The target is a type II toxin-antitoxin system RelE/ParE family toxin from Sphingobacteriaceae.

Target sequence: MAKRLVISKKAYTDIDKIVEFNNYRNKSKTYSEKFIKNLQKQLTLLVKHPLIGKHTDMPDTLLLVWDNYYIFYIDNEDTIEIRSIYHQRENVPFK

Starting nanobody, numbered sequentially along the chain: DVQLVESGGGVVQPGGSLRLSCVASGYKFRFFEMGWYRQAPGKEREKVAHITPGGDTTYADSAKGRFTISRDESKNTVYLQMNSLRPEDTAAYYCRANHTITLETYWGQGTLVTVSS

Backbone model:
Amino acid sequence: MAKRLVISKKAYTDIDKIVEFNNYRNKSKTYSEKFIKNLQKQLTLLVKHPLIGKHTDMPDTLLLVWDNYYIFYIDNEDTIEIRSIYHQRENVPFK
Amino acid sequence: DVQLVESGGGVVQPGGSLRLSCVASGYKFRFFEMGWYRQAPGKEREKVAHITPGGDTTYADSAKGRFTISRDESKNTVYLQMNSLRPEDTAAYYCRANHTITLETYWGQGTLVTVSS
Repeated sequence: MAKRLVISKKAYTDIDKIVEFNNYRNKSKTYSEKFIKNLQKQLTLLVKHPLIGKHTDMPDTLLLVWDNYYIFYIDNEDTIEIRSIYHQRENVPFK
Repeated sequence: DVQLVESGGGVVQPGGSLRLSCVASGYKFRFFEMGWYRQAPGKEREKVAHITPGGDTTYADSAKGRFTISRDESKNTVYLQMNSLRPEDTAAYYCRANHTITLETYWGQGTLVTVSS
């Protein structure tokens, strides 16, 4: 039985920022539409295989490195909760 | 979670028009594909129209040229403008939202459209 995928308010904000930045930079929705589709596909895989992430210094928080992004998540009993998404060139609050 | 509330249904004569509205409550309307479905008595529920977050639309053959789906991001609302209505358009009309990332699907309670002479 696959766990339910949950997106936190912070993660929604992170995704909005990525979408808005790329729409502005590219003057097109094409990149953002592809990004959303690929993110959906990757998170479907994460739900099926929650142990593919790396442990972090933050308690209970795992890291999935995907494309140019860091995806921080929590593997709960019934849910996979996406906590934040950062571009790999950003300063992130972990080693 | 997302809640969907349809309105705008009613009784209209053939050749008339109706505008259905579906207001979505919940988080981040921009992440949802939206659609209208209908179910006439004794029939299976069928797609009428669909619109992506980017504004791309598709229509069932029975709706093309008569119905227009649109969305207003500022109001979290999707519309179905129905023109040149026919008795065979009589059905309960349902709003559908599909989350583009989680793939979860949400349905409204429906609004009844009756087209009778």

All structures and outcomes below are computed predictions, plausible but untested by experiment.

## Mutant 1

The binder's CDR3 takes two swaps, Thr100 to Val and Leu103 to Gly. Thr100 grazes target Ile36 and Gln40, while Leu103 rests against that glutamine. Compared with the starting design, the first parent, the predicted outcome is a large loss. The mutant has no reliable bound position, possibly because glycine removes the leucine's packing.

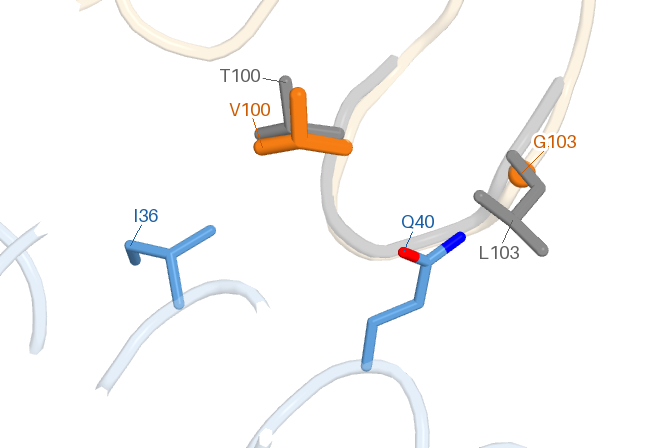
Thr100 to Val and Leu103 to Gly near target Ile36 and Gln40, with old side chains gray, new ones orange and target residues blue. Only one of the repeated predictions is pictured each time, with dashes for its possible hydrogen bonds; some don't hold up in repeat predictions, and the text doesn't count them.

## Mutant 2

Tyr27 to Ser changes a CDR1 contact with target Tyr12, and Thr102 to Met changes one with target Leu5 and Ile7. This mutant is dropped, with much worse predicted binding. Its placement is uncertain; the missing ring, the longer methionine or both could be responsible.

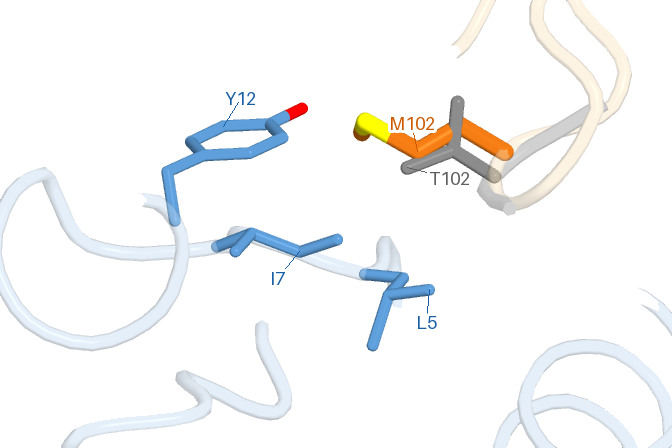
Thr102 to Met beside target Leu5, Ile7 and Tyr12.

## Mutant 3

Phe31 to Leu replaces a ring lying against target Tyr12, Ile15 and Asp16. Gly54 to Arg alters a CDR2 residue with a backbone hydrogen bond to target Lys29. Against the parent, computed binding is far worse. No dependable complex emerges, though arginine near that lysine might be repelled.

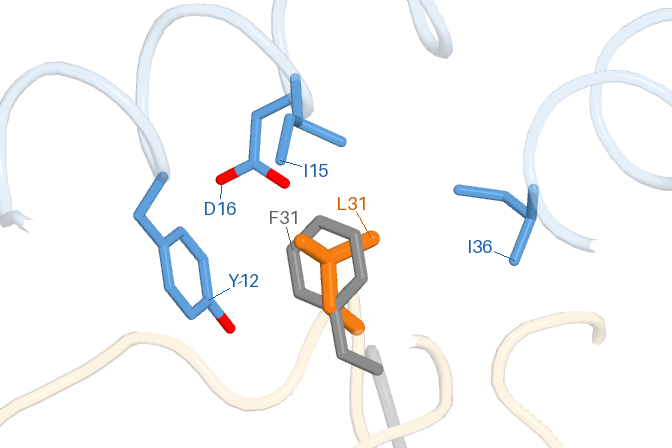
Phe31 to Leu among target Tyr12, Ile15, Asp16 and Ile36.

## Mutant 4

His99 to Val comes with Thr100 to His. His99 packs against and hydrogen-bonds to target Tyr12, while Thr100 makes only glancing contact. The mutant is predicted to bind more loosely, so the parent stays. The new contacts are unresolved, but valine's inability to form that hydrogen bond may matter.

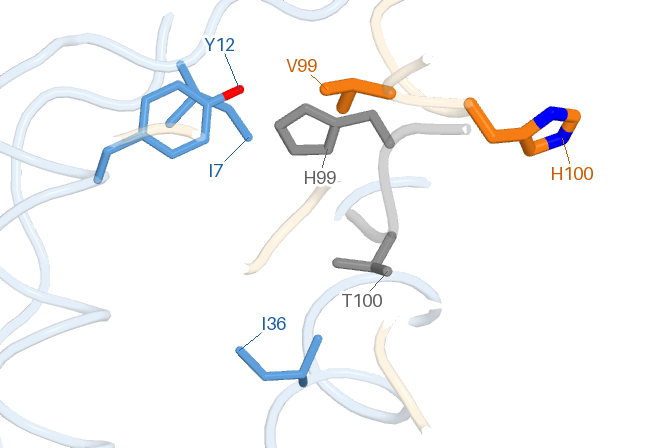
His99 to Val and Thr100 to His near target Ile7, Tyr12 and Ile36.

## Mutant 5

Thr100 to Phe enlarges the residue skimming target Ile36 and Gln40, and Thr102 to Val removes a hydroxyl beside target Leu5 and Ile7. Under these swaps, modelled binding is much worse. With no settled placement, crowding at 100 and a need for the hydroxyl at 102 both remain guesses.

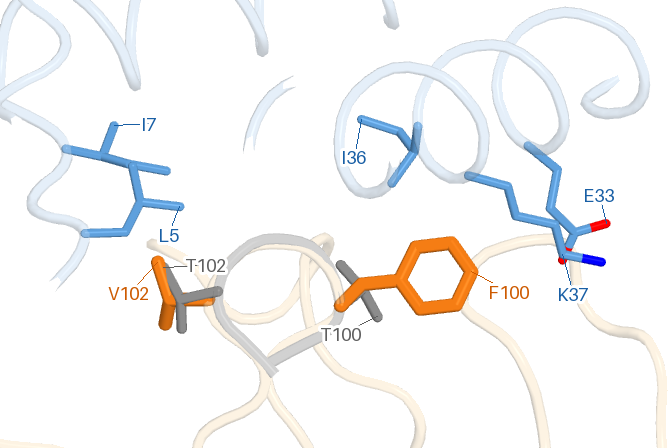
Thr102 to Val and Thr100 to Phe near target Leu5, Ile7 and Ile36.

## Mutant 6

Lys28 to Gly removes a side chain that lies against target Tyr12 and salt-bridges target Asp16. His99 to Asp changes that tyrosine's hydrogen-bond partner. The pair improves predicted binding, and this mutant becomes the parent.

Asp99 keeps the hydrogen bond, Gly28 only brushes the tyrosine, and binder Ile101 now packs against it. Binder Asp56 also loses its close approach to the like-charged target Glu33. These adjustments may outweigh the lost salt bridge, but neither swap can be credited alone.

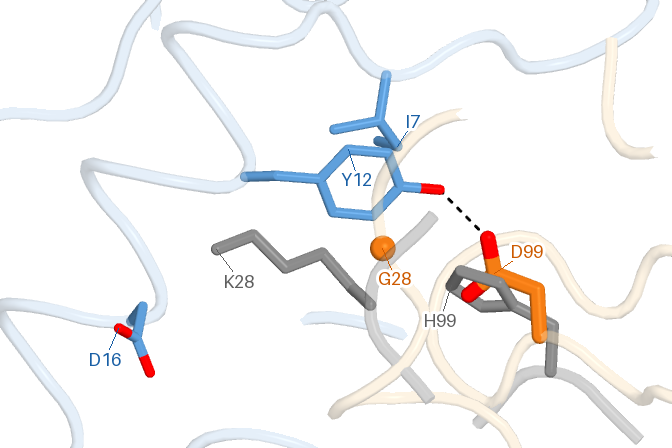
His99 to Asp and Lys28 to Gly near target Ile7, Tyr12 and Asp16.

## Mutant 7

Tyr27 to Asp and Phe31 to Arg exchange two rings for charges. In this parent, Tyr27 leans on target Lys9 and Tyr12, and Phe31 on target Tyr12, Ile15, Asp16 and Ile36. The predicted result is a large loss. No trustworthy complex is available to explain it, though lost aromatic packing is a candidate.

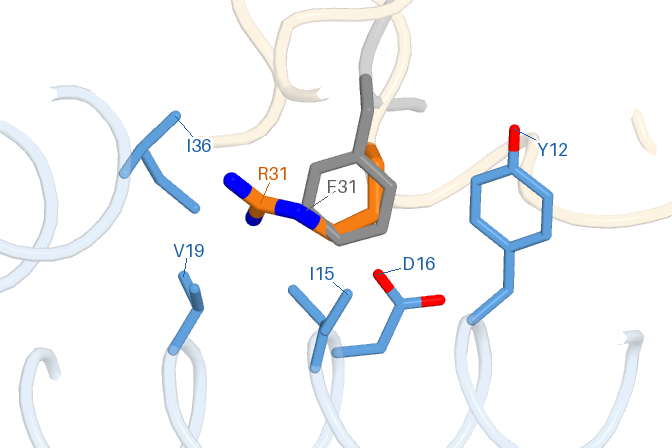
Phe31 to Arg among target Tyr12, Ile15, Asp16 and Val19.

## Mutant 8

Phe31 to Arg, at the same patch around target Tyr12, now comes with Asn98 to Lys, which changes a residue with no lasting target contact. This one is a keeper: it is predicted to bind better and becomes the parent.

Arg31 lies along target Tyr12, Ile15 and Val19 and salt-bridges target Asp16, so its long stem and charged tip appear to suit this helix. Lys98 makes no steady contact, though it could act indirectly. Binder Arg30 loses its bridge to target Asp16, and binder Ile101 leaves target Tyr12. Binder Asp56 pairs with target Lys29 but again nears target Glu33. In hindsight, Tyr27 to Asp is the likelier problem in mutant 7.

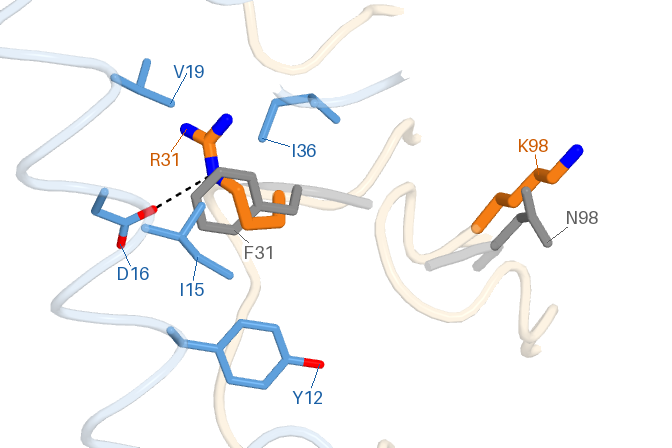
Phe31 to Arg and Asn98 to Lys, with target Tyr12, Ile15, Asp16 and Val19.

## Mutant 9

Ile101 to Phe alters a residue nestled among target Ile7, Ile15 and Ile36, and Glu104 to Trp one that just reaches target Arg4. Relative to the parent, computed binding is far worse. The bound arrangement is unclear; phenylalanine may be too bulky for the isoleucine cluster.

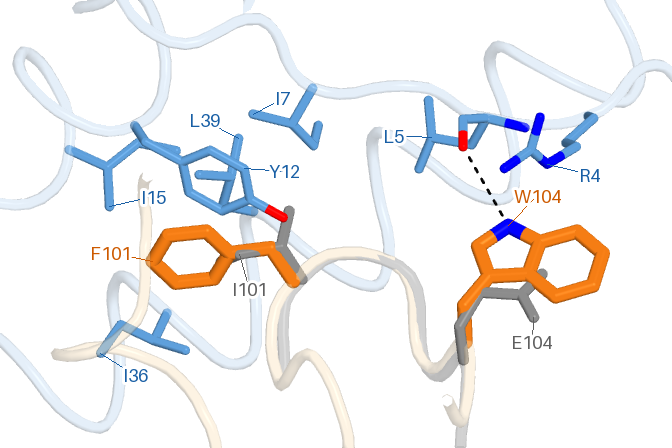
Ile101 to Phe and Glu104 to Trp near target Arg4, Ile7, Ile15 and Ile36.

## Mutant 10

Gly54 to Glu and Asp99 to Phe change the residues hydrogen-bonded to target Lys29 and Tyr12, respectively. The mutant is expected to bind much more loosely. Glu54 rests on the lysine but sits near target Glu33, while Phe99 packs against target Ile7 and Tyr12. Binder Tyr27 gains contacts with target Ile7 and Ser8, and binder Arg31 leaves target Ile15. Charge repulsion and the loss of both original hydrogen bonds probably outweigh the additions.

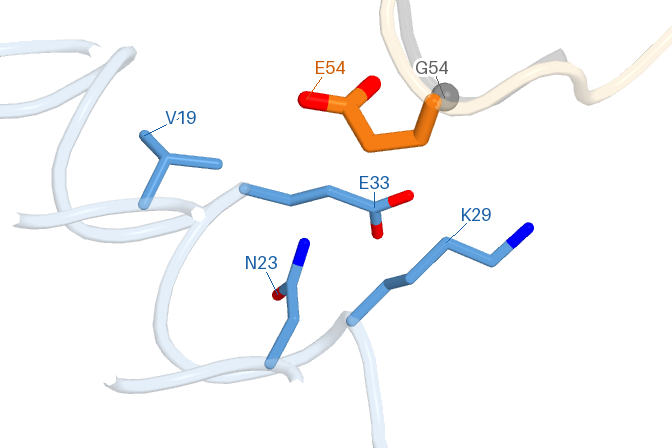
Gly54 to Glu beside target Lys29 and Glu33.

## Mutant 11

Gly28 to Lys restores the original side chain where glycine brushes target Tyr12. Asp56 to Tyr removes a charge near target Lys29 and Glu33. With these swaps, predicted binding is much worse. No clear placement emerges, but giving up the salt bridge may cost more than relieving the repulsion gains.

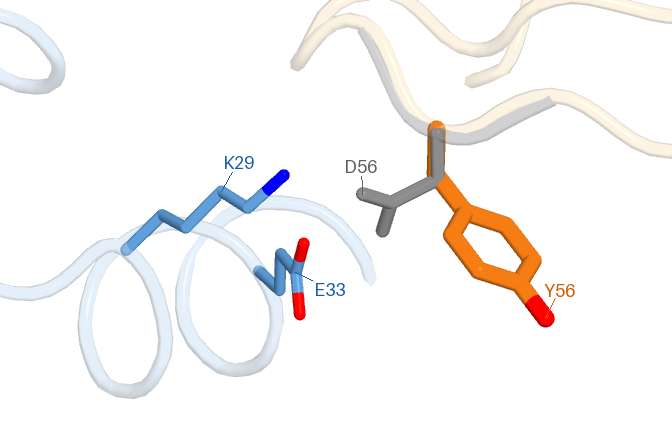
Asp56 to Tyr, laid onto the parent's pose, near target Lys29 and Glu33.

## Mutant 12

Arg31 to Pro replaces the partner of target Asp16, and Ile101 to Phe revisits the target's isoleucine cluster. Together they greatly weaken modelled binding. The contacts cannot be read reliably. Phe101 is again suspect, although proline also forfeits the salt bridge.

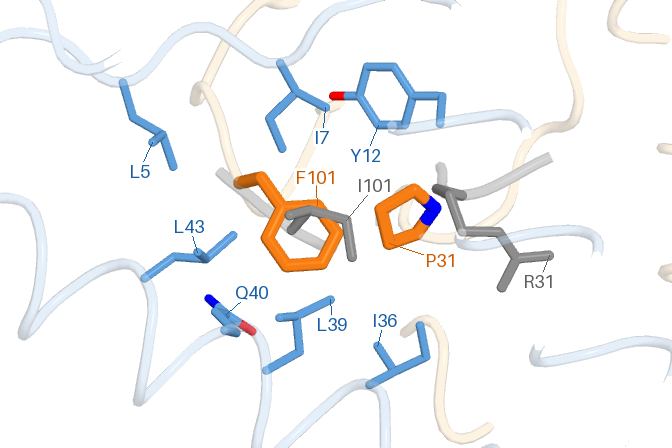
Ile101 to Phe and Arg31 to Pro near target Ile7, Tyr12 and Ile36.

## Mutant 13

Gly28 to Ile adds bulk beside target Tyr12, while Arg31 to Asn shortens the residue spanning target Tyr12, Ile15, Asp16 and Val19. The computed outcome is a large loss. No convincing complex forms; asparagine plausibly lacks the reach to cover this patch.

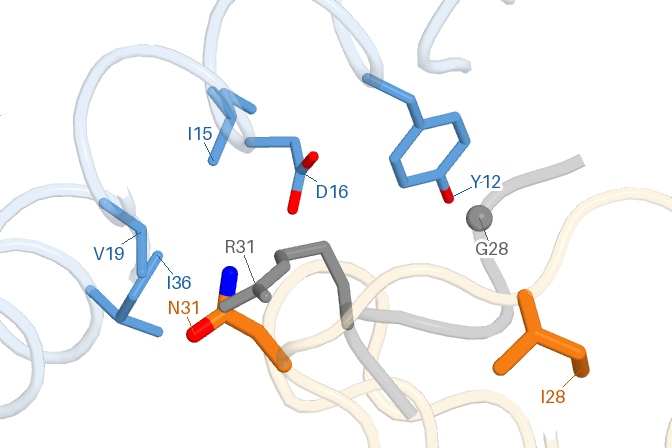
Arg31 to Asn and Gly28 to Ile near target Tyr12, Ile15 and Asp16.

## Mutant 14

Asp99 to Asn neutralizes the hydrogen-bond partner of target Tyr12. Thr100 to Val changes the light contact with target Ile36 and Gln40. This mutant is kept as the new parent, with better predicted binding.

Asn99 retains the hydrogen bond, and Val100 settles against target Ile36, where a methyl probably suits better than a hydroxyl. Binder Asp1 and Glu104 both gain salt bridges to target Arg4. Valine's acceptance here points to Leu103 to Gly as the likelier cause of mutant 1's loss.

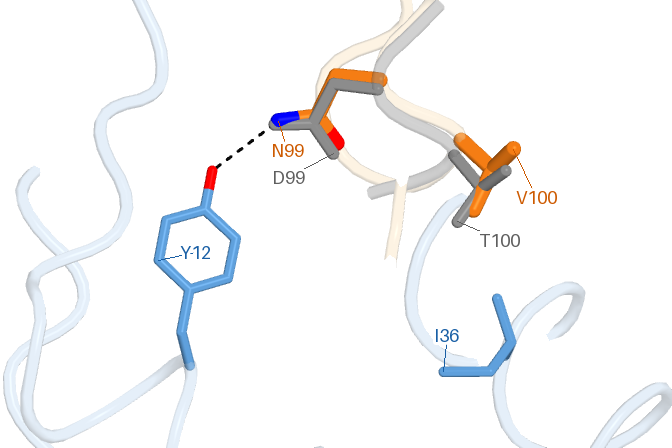
Thr100 to Val and Asp99 to Asn beside target Tyr12 and Ile36.

## Mutant 15

Phe32 to Ile changes a residue without steady target contact, and Gly54 to Ala adds a methyl at the backbone bond to target Lys29. The mutant is predicted to bind less tightly. That bond survives and Ile32 still makes no lasting contact, so the contacts do not explain the loss.

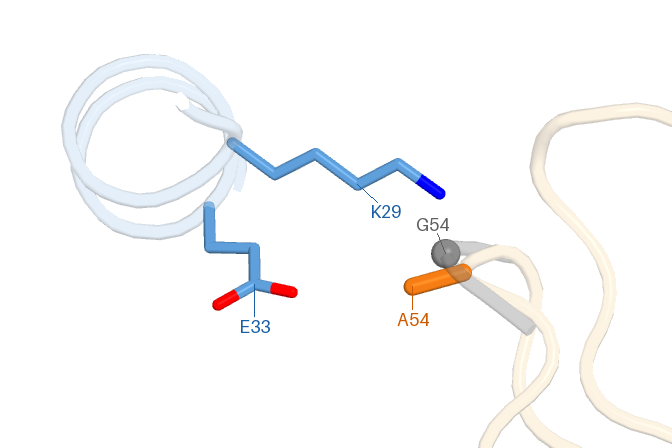
Gly54 to Ala beside target Lys29 and Glu33.

## Mutant 16

Tyr27 to Ile removes the ring against target Lys9 and Tyr12, and Val100 to Ile enlarges the residue on target Ile36. Under these swaps, expected binding is far worse. Ile100 keeps its contact, but Ile27 disengages and both bridges to target Arg4 vanish, which likely accounts for the decline. Binder Arg30 trades packing for a salt bridge with target Asp16.

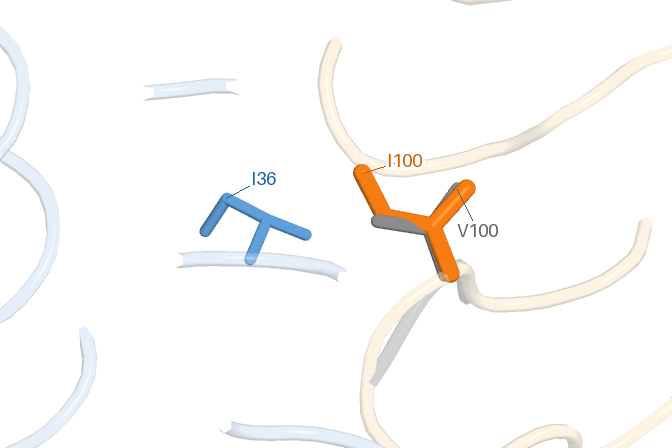
Val100 to Ile against target Ile36.

## Mutant 17

Gly28 to Ser and Val100 to Pro alter a faint contact with target Tyr12 and a firmer one with target Ile36. The pair sharply weakens predicted binding. Both new residues pack against those partners, and binder Ile101 gains target Leu39, so the contacts offer no explanation. Proline might strain CDR3.

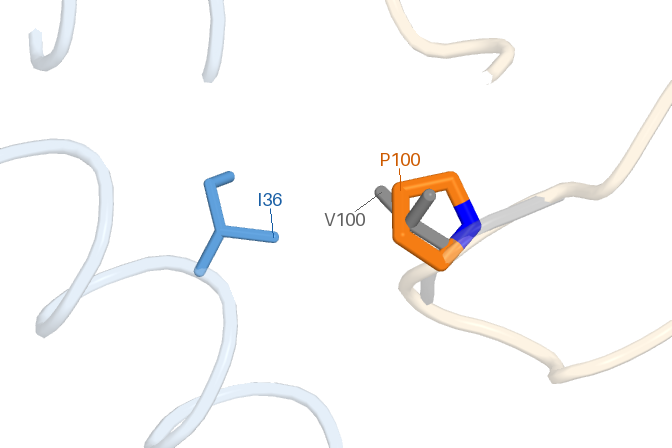
Val100 to Pro against target Ile36.

## Mutant 18

Tyr27 to Glu replaces the ring on target Lys9 and Tyr12, and Arg30 to His changes a residue resting on target Asp16. The predicted result is a large loss against the parent. His30 hydrogen-bonds to the aspartate and binder Ile101 regains target Tyr12, but Glu27 only skims target Lys9. Binder Asp1 and Gly54 lose their bonds to target Arg4 and Lys29. The missing ring is again a likely contributor.

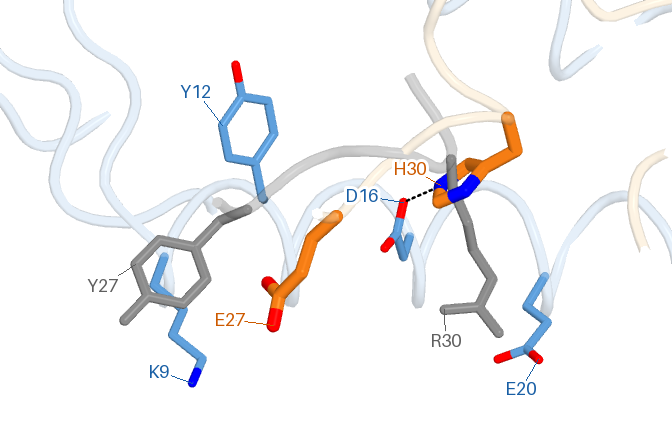
Arg30 to His and Tyr27 to Glu near target Lys9, Tyr12, Asp16 and Glu20.

## What the predictions favor

Mutant 14 is the best design overall, with far better predicted binding than the start. It carries Lys28 to Gly, Phe31 to Arg, Asn98 to Lys, His99 to Asn and Thr100 to Val.

Final sequence: DVQLVESGGGVVQPGGSLRLSCVASGYGFRRFEMGWYRQAPGKEREKVAHITPGGDTTYADSAKGRFTISRDESKNTVYLQMNSLRPEDTAAYYCRAKNVITLETYWGQGTLVTVSS

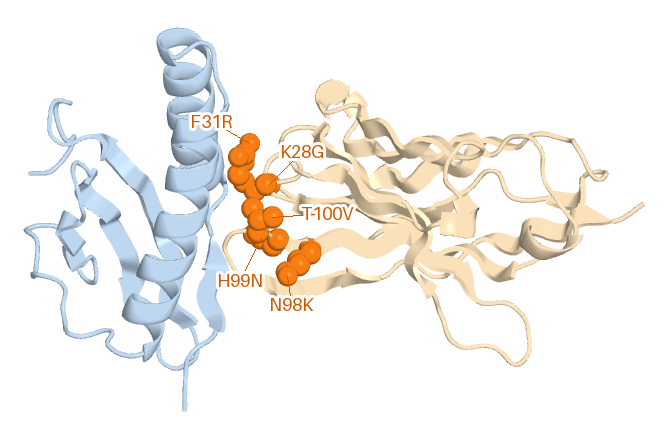
The final complex, with the target pale blue, the binder pale orange and changed side chains as orange spheres.

The predictions favor surrounding target Tyr12 with a tyrosine at binder position 27, a compact hydrogen-bonding residue at 99 and an arginine at 31 that also reaches target Asp16. In CDR3 they favor moderately sized packing residues: Val100 on target Ile36, Ile101 on target Ile15, Thr102 on target Leu5 and Ile7, and Leu103 on target Gln40. Acidic residues complete the interface, with binder Asp1 and Glu104 at target Arg4 and binder Asp56 at target Lys29.

Because the swaps come in pairs, individual preferences remain inferences. Still, the predictions argue against removing the ring at 27, replacing Gly54, losing the hydrogen bond at 99, shortening 31 or 103, and placing aromatics at 100 or 101 or proline at 100.